Target, small ribosomal subunit protein uS7cz/uS7cy of seed plants: MSRRGTAEEKIEKSDPIYRNRLVNMLVNRILKHGKKSLAYQIIYRAMKKIQQKTETNPLSVLRQAIRGVTPDIAVKARRVGGSTHQVPIEIGSTQGKALAIRWLLGASRKRPGRNMAFKFSSELVDAAKGSGDAIRKKEETHRMAEANRAFAHFR

Starting design, a 77-residue minibinder: QSKLARKYIEKMYQAFMESKNTKASIKKLKKYRDDLKKDMEKVKDDPEEFKELEEILKSYNNAIKDEEEDLEEEEEQ

The two are predicted to dock like this:
Amino acid sequence: MSRRGTAEEKIEKSDPIYRNRLVNMLVNRILKHGKKSLAYQIIYRAMKKIQQKTETNPLSVLRQAIRGVTPDIAVKARRVGGSTHQVPIEIGSTQGKALAIRWLLGASRKRPGRNMAFKFSSELVDAAKGSGDAIRKKEETHRMAEANRAFAHFR
Amino acid sequence: QSKLARKYIEKMYQAFMESKNTKASIKKLKKYRDDLKKDMEKVKDDPEEFKELEEILKSYNNAIKDEEEDLEEEEEQ
Repeated sequence: MSRRGTAEEKIEKSDPIYRNRLVNMLVNRILKHGKKSLAYQIIYRAMKKIQQKTETNPLSVLRQAIRGVTPDIAVKARRVGGSTHQVPIEIGSTQGKALAIRWLLGASRKRPGRNMAFKFSSELVDAAKGSGDAIRKKEETHRMAEANRAFAHFR
Repeated sequence: QSKLARKYIEKMYQAFMESKNTKASIKKLKKYRDDLKKDMEKVKDDPEEFKELEEILKSYNNAIKDEEEDLEEEEEQ
């Protein structure tokens, strides 16, 4: 069995916290709602559950889920001529991924189930397939931006 | 983050990802938790490091509990 044998061996040998930007962003976002050590426990257990459910690289599922939930554009409330309008604002890559992570965590917390690792793994697998509440939130945000395209010049 | 905190976070990762089944992960987590308790005794006089390791110990206990619940569900099926 060589060191180049399987992708599974490569993935399991590296610490995803320090080598993967998306995992680092997850830890930091969970940390705002809890303790750092609990964030690692949730993430690592979720990754194991993803591997068990999909029999694929859990980092790939995570990337796919985040990509699917990442918005390109959102709306922001602006006061224009005495009334408030939803104005489309383009979202940069880093901000978009931060929003995607927030939506994935929020959707996970709403899921039925015993523990966050189970709920998060379920949401990630669904999001990677294009379903789940986080995907719906992203789609809703894009629909709102499109519906308000006429206000884009007020940003 | 201290060297000891980093060590036990990495060991937690190893326990989840390198174990073939839930029983194996529980066994490794319990071993590493006991090792952590021993290392915590060595740093009792450093309150910041001790507190940091206490939080990691809580995380180990939560992980073991959750893994034991998963094991019970697996064995019921």

The site had two kinds of surface. Binder helix 1 laid nonpolar and aromatic side chains against target Pro16, Tyr40, Tyr44 and Met47. Binder helix 3 ran past target Ser37 and Gln41, then presented acidic residues to the target's basic Arg45, Lys48, Lys49 and Arg114. All structures and changes in binding were computed, and none was checked by measurement.

## Variant 1: p.Ser59Lys

Computationally, the binder carrying p.Ser59Lys bound less favorably than the starting design. Binder Ser59 had rested against target Ser37 and hydrogen-bonded to its backbone. The variant could not be placed reliably, perhaps because lysine was too long for so close an approach.

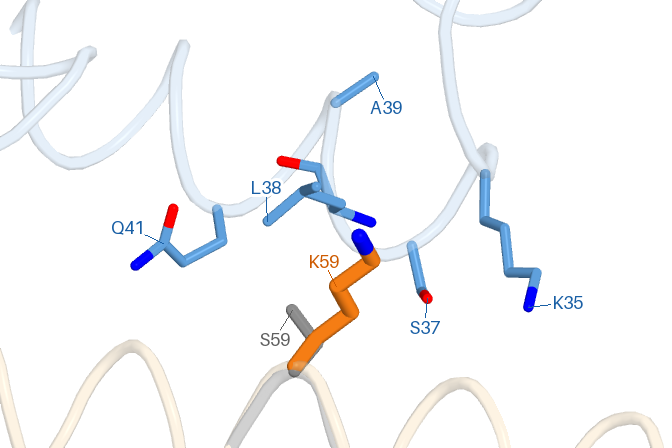
Mutation p.Ser59Lys overlaid on the earlier pose, with the old side chain gray, the new one orange, and target residues including Ser37 and Leu38 blue. The close-ups each come from a single predicted structure, whose polar contacts are dashed; the text counts only contacts that most of the models share.

## Variant 2: p.Glu67Lys

The mutation p.Glu67Lys was predicted to be detrimental to binding. Binder Glu67 had formed salt bridges with target Arg45 and Lys48, and the variant's position was uncertain. Reversing the charge probably turned attraction into repulsion.

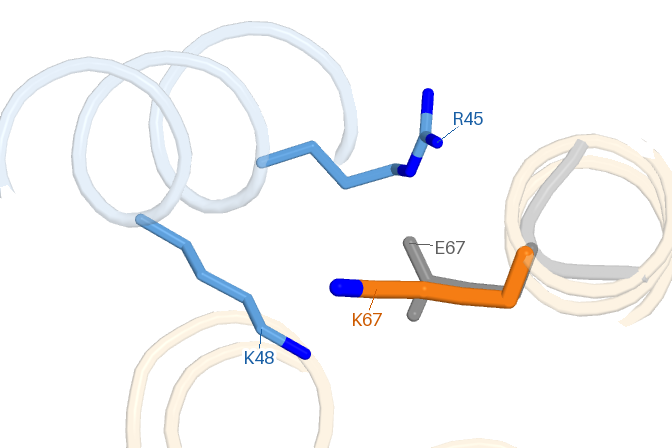
Mutation p.Glu67Lys overlaid on the earlier pose, beside target Arg45 and Lys48.

## Variant 3: p.Glu10Ser

Relative to the starting design, p.Glu10Ser did not appreciably alter the modelled association. Binder Glu10 had sat near the like charge of target Asp15, whereas serine nestled against that residue. Any relief may have been offset by the loss of binder Ser59's hydrogen bond. Glu10 stayed.

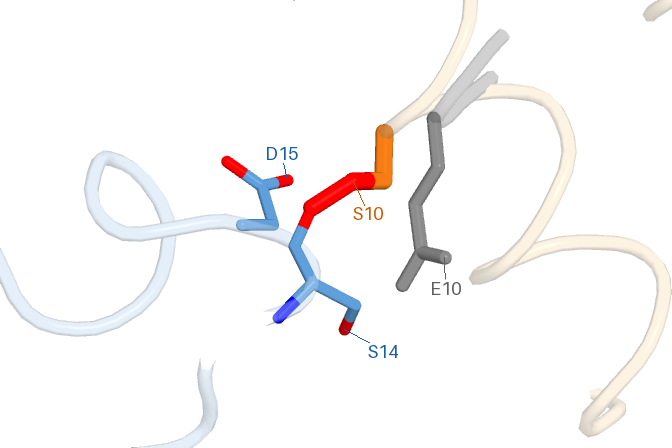
Mutation p.Glu10Ser beside target Ser14 and Asp15.

## Variant 4: p.Glu69Asp

With p.Glu69Asp, predicted affinity remained about the same. Binder Glu69 had made a salt bridge to target Arg114, which the shorter aspartate scarcely reached. That bridge apparently contributed little, and the mutation was not kept.

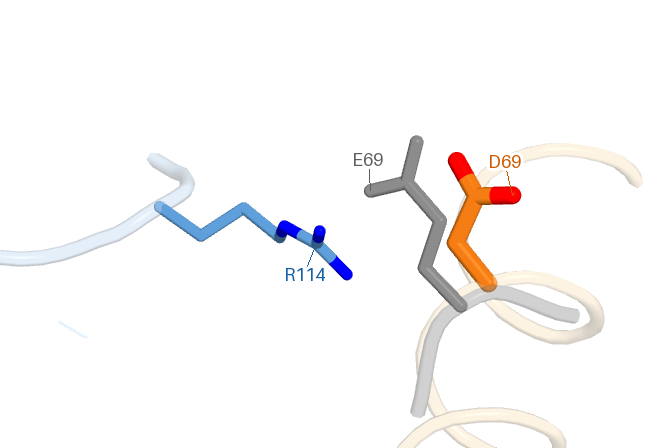
Mutation p.Glu69Asp beside target Arg114.

## Variant 5: p.Glu55Leu and p.Asp70Gly

In the computation, the binder carrying p.Glu55Leu and p.Asp70Gly bound less well than the start. Binder Glu55 had hydrogen-bonded through its backbone to target Ser37, and binder Asp70 had paired with target Arg45 and Lys49. No dependable arrangement emerged. Glycine removed a charge and may have loosened helix 3, but neither mutation was tested alone.

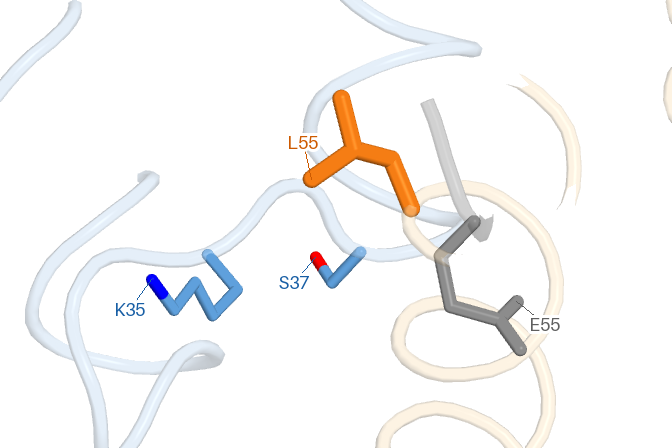
Mutation p.Glu55Leu beside target Lys35 and Ser37.

## Variant 6: p.Ser59Asp

The mutation p.Ser59Asp was expected to harm binding. Serine's close contact with target Ser37 gave way to an ill-defined complex. Since both charges had now fared worse here, the likely problem was fitting a larger, charged group into a tight space.

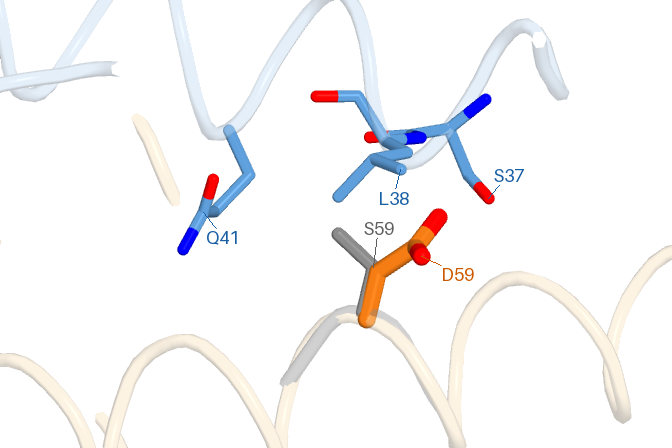
Mutation p.Ser59Asp overlaid on the earlier pose, beside target Ser37, Leu38 and Gln41.

## Variant 7: p.Ile9Asn

Relative to the start, still the best design so far, p.Ile9Asn weakened the predicted association. Binder Ile9 had leaned on target Tyr40 and Tyr44. The new contacts could not be assigned, but a polar amide was presumably a poorer partner for those rings.

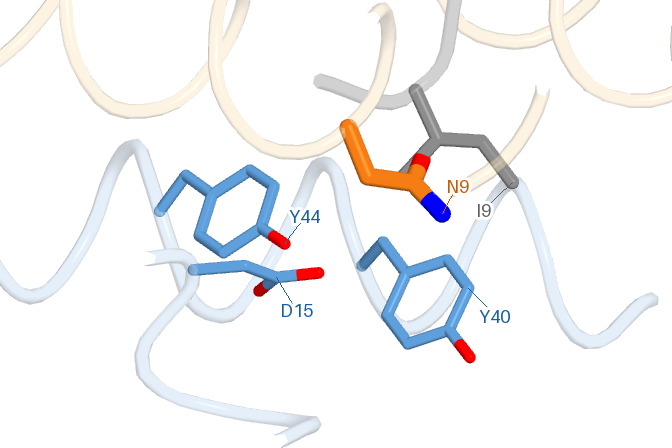
Mutation p.Ile9Asn beside target Asp15, Tyr40 and Tyr44.

## Variant 8: p.Met17Phe and p.Ile56Val

Together, p.Met17Phe and p.Ile56Val improved predicted affinity, and both were carried forward. Binder Met17 had touched target Met47, Lys48 and Pro58. Phenylalanine kept the first two and added target Ile17, Tyr44 and Gln51, while binder Val56, like isoleucine, met target Ser37.

Elsewhere, binder Tyr13 gained contact with target Asp15, and binder Ser59 and Asp66 lost their hydrogen bonds to target Ser37 and Gln41. Broader packing by the ring was a plausible source of the gain, although the two mutations' effects could not be separated.

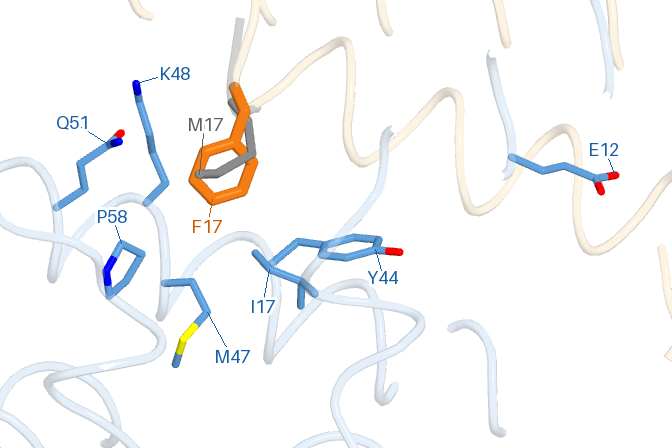
Mutation p.Met17Phe among target Ile17, Tyr44, Met47, Lys48 and Gln51.

## Variant 9: p.Ser59Ala

Computationally, the binder carrying p.Ser59Ala bound far more favorably than the best design so far, and replaced it. Binder Ser59, by now without its hydrogen bond, had merely rested on target Ser37. Alanine contacted both Ser37 and Leu38, and probably avoided the cost of burying an unpaired hydroxyl.

Binder Asp70 also gained a hydrogen bond to target Asn115. Meanwhile, binder Ile9 lost a contact with target Tyr18, and binder Glu55 and Val56 lost, respectively, their hydrogen bond and packing with target Ser37.

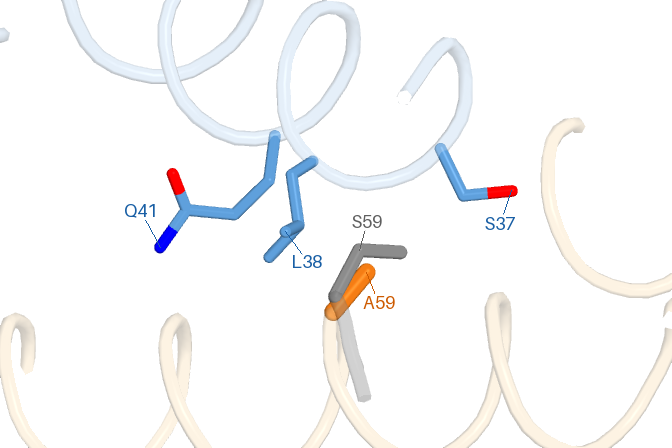
Mutation p.Ser59Ala beside target Ser37, Leu38 and Gln41.

## Variant 10: p.Glu10Phe and p.Ala63Lys

The pair p.Glu10Phe and p.Ala63Lys was predicted to be highly detrimental to binding. Binder Glu10 had only grazed target Ile11, as had binder Ala63 target Gln41, and the variant found no convincing placement. Such light contacts did not explain the large loss, though either bulkier side chain might have crowded the interface.

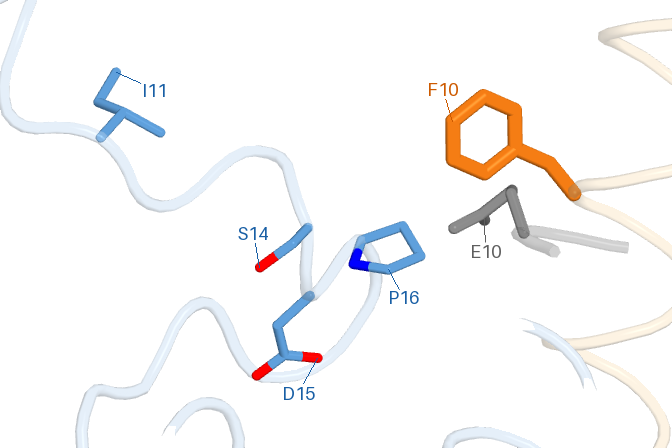
Mutation p.Glu10Phe beside target Ile11, Ser14, Asp15 and Pro16.

## Variant 11: p.Ile9Met

Relative to the best design so far, p.Ile9Met strengthened the modelled association and was retained. Isoleucine had lain against target Tyr40 and Tyr44, whereas methionine reached target Ser37. Binder Arg6 and Asp66 gained packing against target Tyr18 and Arg45, respectively, and the hydrogen bond to target Asn115 disappeared. Unlike asparagine, methionine kept the position nonpolar, and its flexibility may have eased the fit.

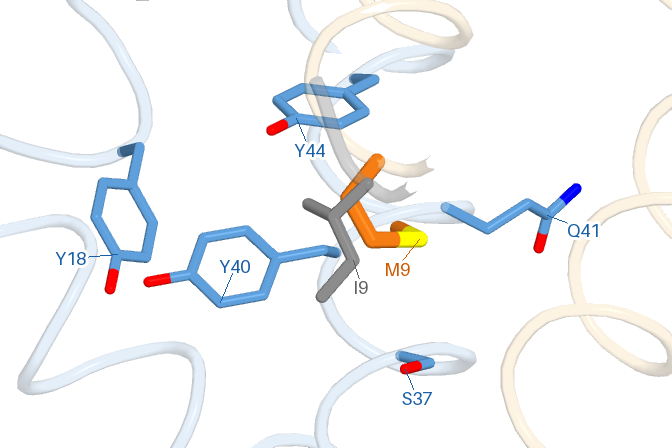
Mutation p.Ile9Met among target Tyr18, Ser37, Tyr40 and Tyr44.

## Variant 12: p.Val56Leu and p.Ala63Glu

With p.Val56Leu and p.Ala63Glu, predicted affinity fell sharply. Binder Val56 had brushed target Ser37, and binder Ala63 had sat against target Gln41; the new geometry was unresolved. This again suggested limited room at position 63, although the accompanying mutation could have been responsible.

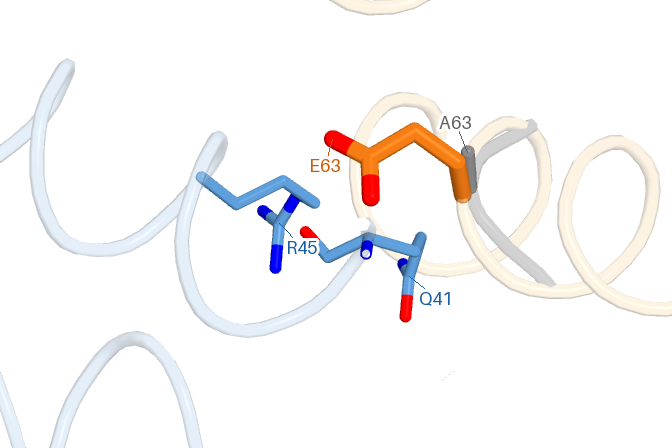
Mutation p.Ala63Glu overlaid on the earlier pose, beside target Gln41 and Arg45.

## Variant 13: p.Arg6Lys

As modelled, the binder carrying p.Arg6Lys bound much less favorably than the best design so far. In helix 1, binder Arg6 had formed a salt bridge with target Asp15, lain against Tyr18 and hydrogen-bonded to Tyr44. Lysine held no lasting contact. Charge alone thus seemed insufficient: arginine's flat guanidinium group, with several hydrogen-bond donors, could serve multiple partners at once.

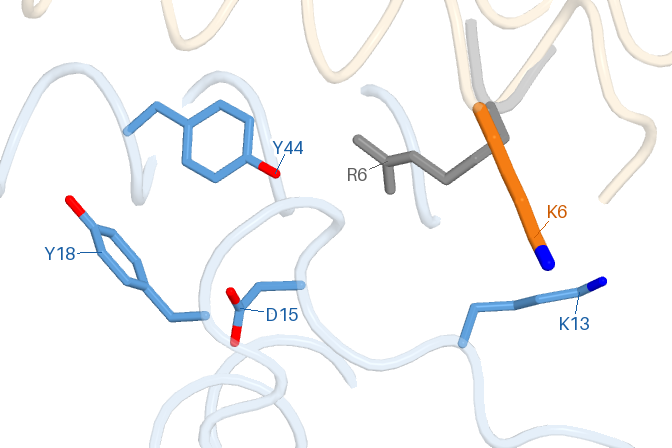
Mutation p.Arg6Lys beside target Asp15, Tyr18 and Tyr44.

## Variant 14: p.Met9Lys and p.Phe17Arg

Combining p.Met9Lys and p.Phe17Arg was expected to impair binding severely. Binder Met9 had contacted target Ser37, and binder Phe17 had covered target Ile17, Met47, Lys48 and Gln51. No trustworthy complex resulted. Two positive charges probably suited these packing roles poorly near a basic surface, though their individual costs were unknown.

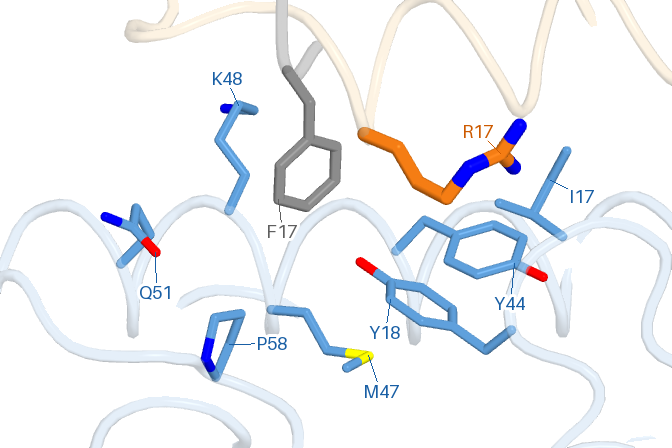
Mutation p.Phe17Arg among target Ile17, Met47, Lys48 and Gln51.

## Variant 15: p.Ala59Lys

Relative to the best design so far, p.Ala59Lys greatly weakened the computed association. Alanine had fitted against target Ser37 and Leu38, while lysine again left the binder's placement uncertain. This supported the inference that the position needed a small, uncharged residue.

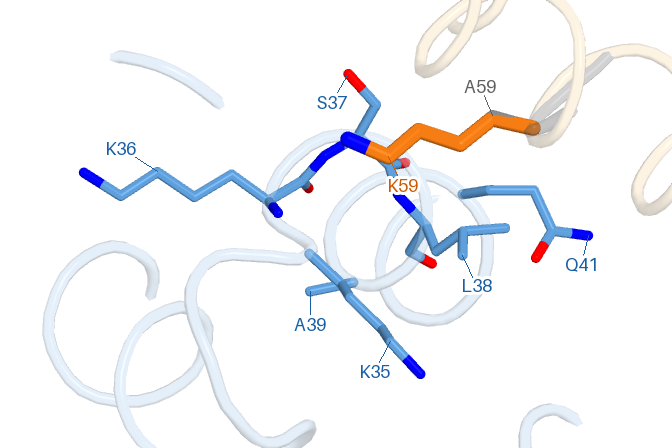
Mutation p.Ala59Lys overlaid on the earlier pose, beside target Lys36, Ser37 and Leu38.

## Variant 16: p.Ala59Lys and p.Ala63Asp

Together, p.Ala59Lys and p.Ala63Asp lowered predicted affinity by a wide margin. The binder's two alanines had met target Ser37, Leu38 and Gln41, and their replacements gave no reliable fit. Because p.Ala59Lys alone had caused a large loss, this said little about the aspartate.

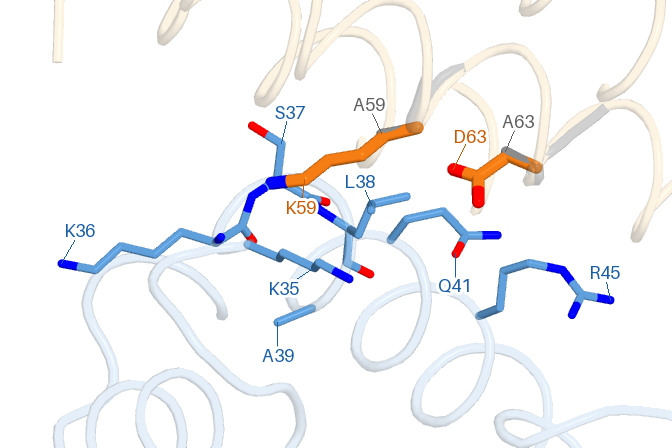
Mutations p.Ala59Lys and p.Ala63Asp overlaid on the earlier pose, beside target Ser37, Leu38, Gln41 and Arg45.

## Variant 17: p.Glu69Lys

The mutation p.Glu69Lys was predicted to be roughly neutral for binding and was not adopted. Binder Glu69 had only skimmed target Arg114 and Asn115, and lysine made no persistent contact. Binder Glu55 gained a hydrogen bond to the backbone of target Ser37, and binder Ala59 reached target Gln41. Tolerance of both shortening and charge reversal suggested that position 69 was peripheral.

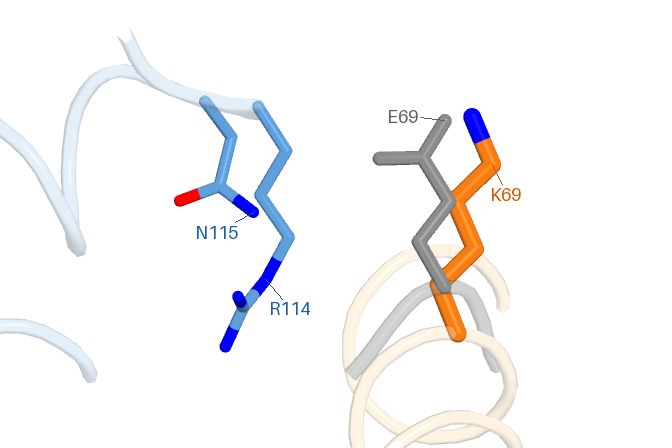
Mutation p.Glu69Lys beside target Arg114 and Asn115.

## What the predictions favored

The best design overall was variant 11, carrying p.Ile9Met, p.Met17Phe, p.Ile56Val and p.Ser59Ala. It had a confidently modelled interface and was predicted to bind far better than the start.

Final sequence: QSKLARKYMEKMYQAFFESKNTKASIKKLKKYRDDLKKDMEKVKDDPEEFKELEEVLKAYNNAIKDEEEDLEEEEEQ

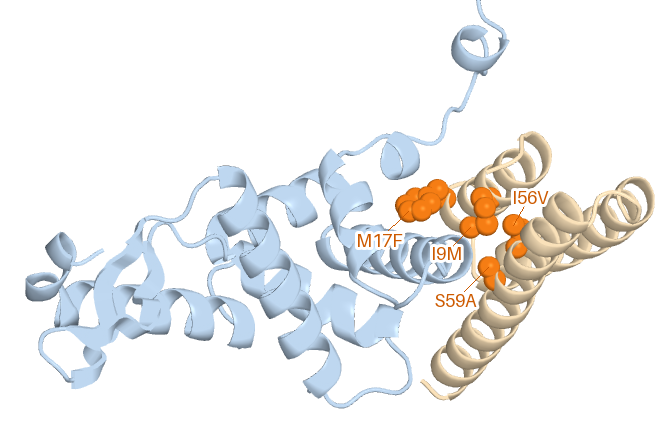
The whole final complex, with the target pale blue, the binder pale orange, and side chains differing from the start as orange spheres.

On binder helix 1, the predictions favored arginine at position 6 to engage target Asp15, Tyr18 and Tyr44, and a flexible nonpolar residue at 9. Binder Met12, Tyr13 and Phe16, never varied, surrounded target Tyr44, and aromatic Phe17 extended the packing toward target Met47 and Gln51.

On binder helix 3, they favored alanine at 59 against target Ser37 and Leu38 and, less certainly, alanine at 63 against target Gln41. Acidic binder residues at 66, 67, 70 and 73 complemented target Arg45, Lys48, Lys49 and Arg114, though only 67 was tested alone. Position 69 was permissive.

The predictions argued against lysine at binder positions 6 and 67, a polar residue at 9, and a larger, charged one at 59. Paired mutations also cautioned against charge at 17 or 63 and glycine at 70.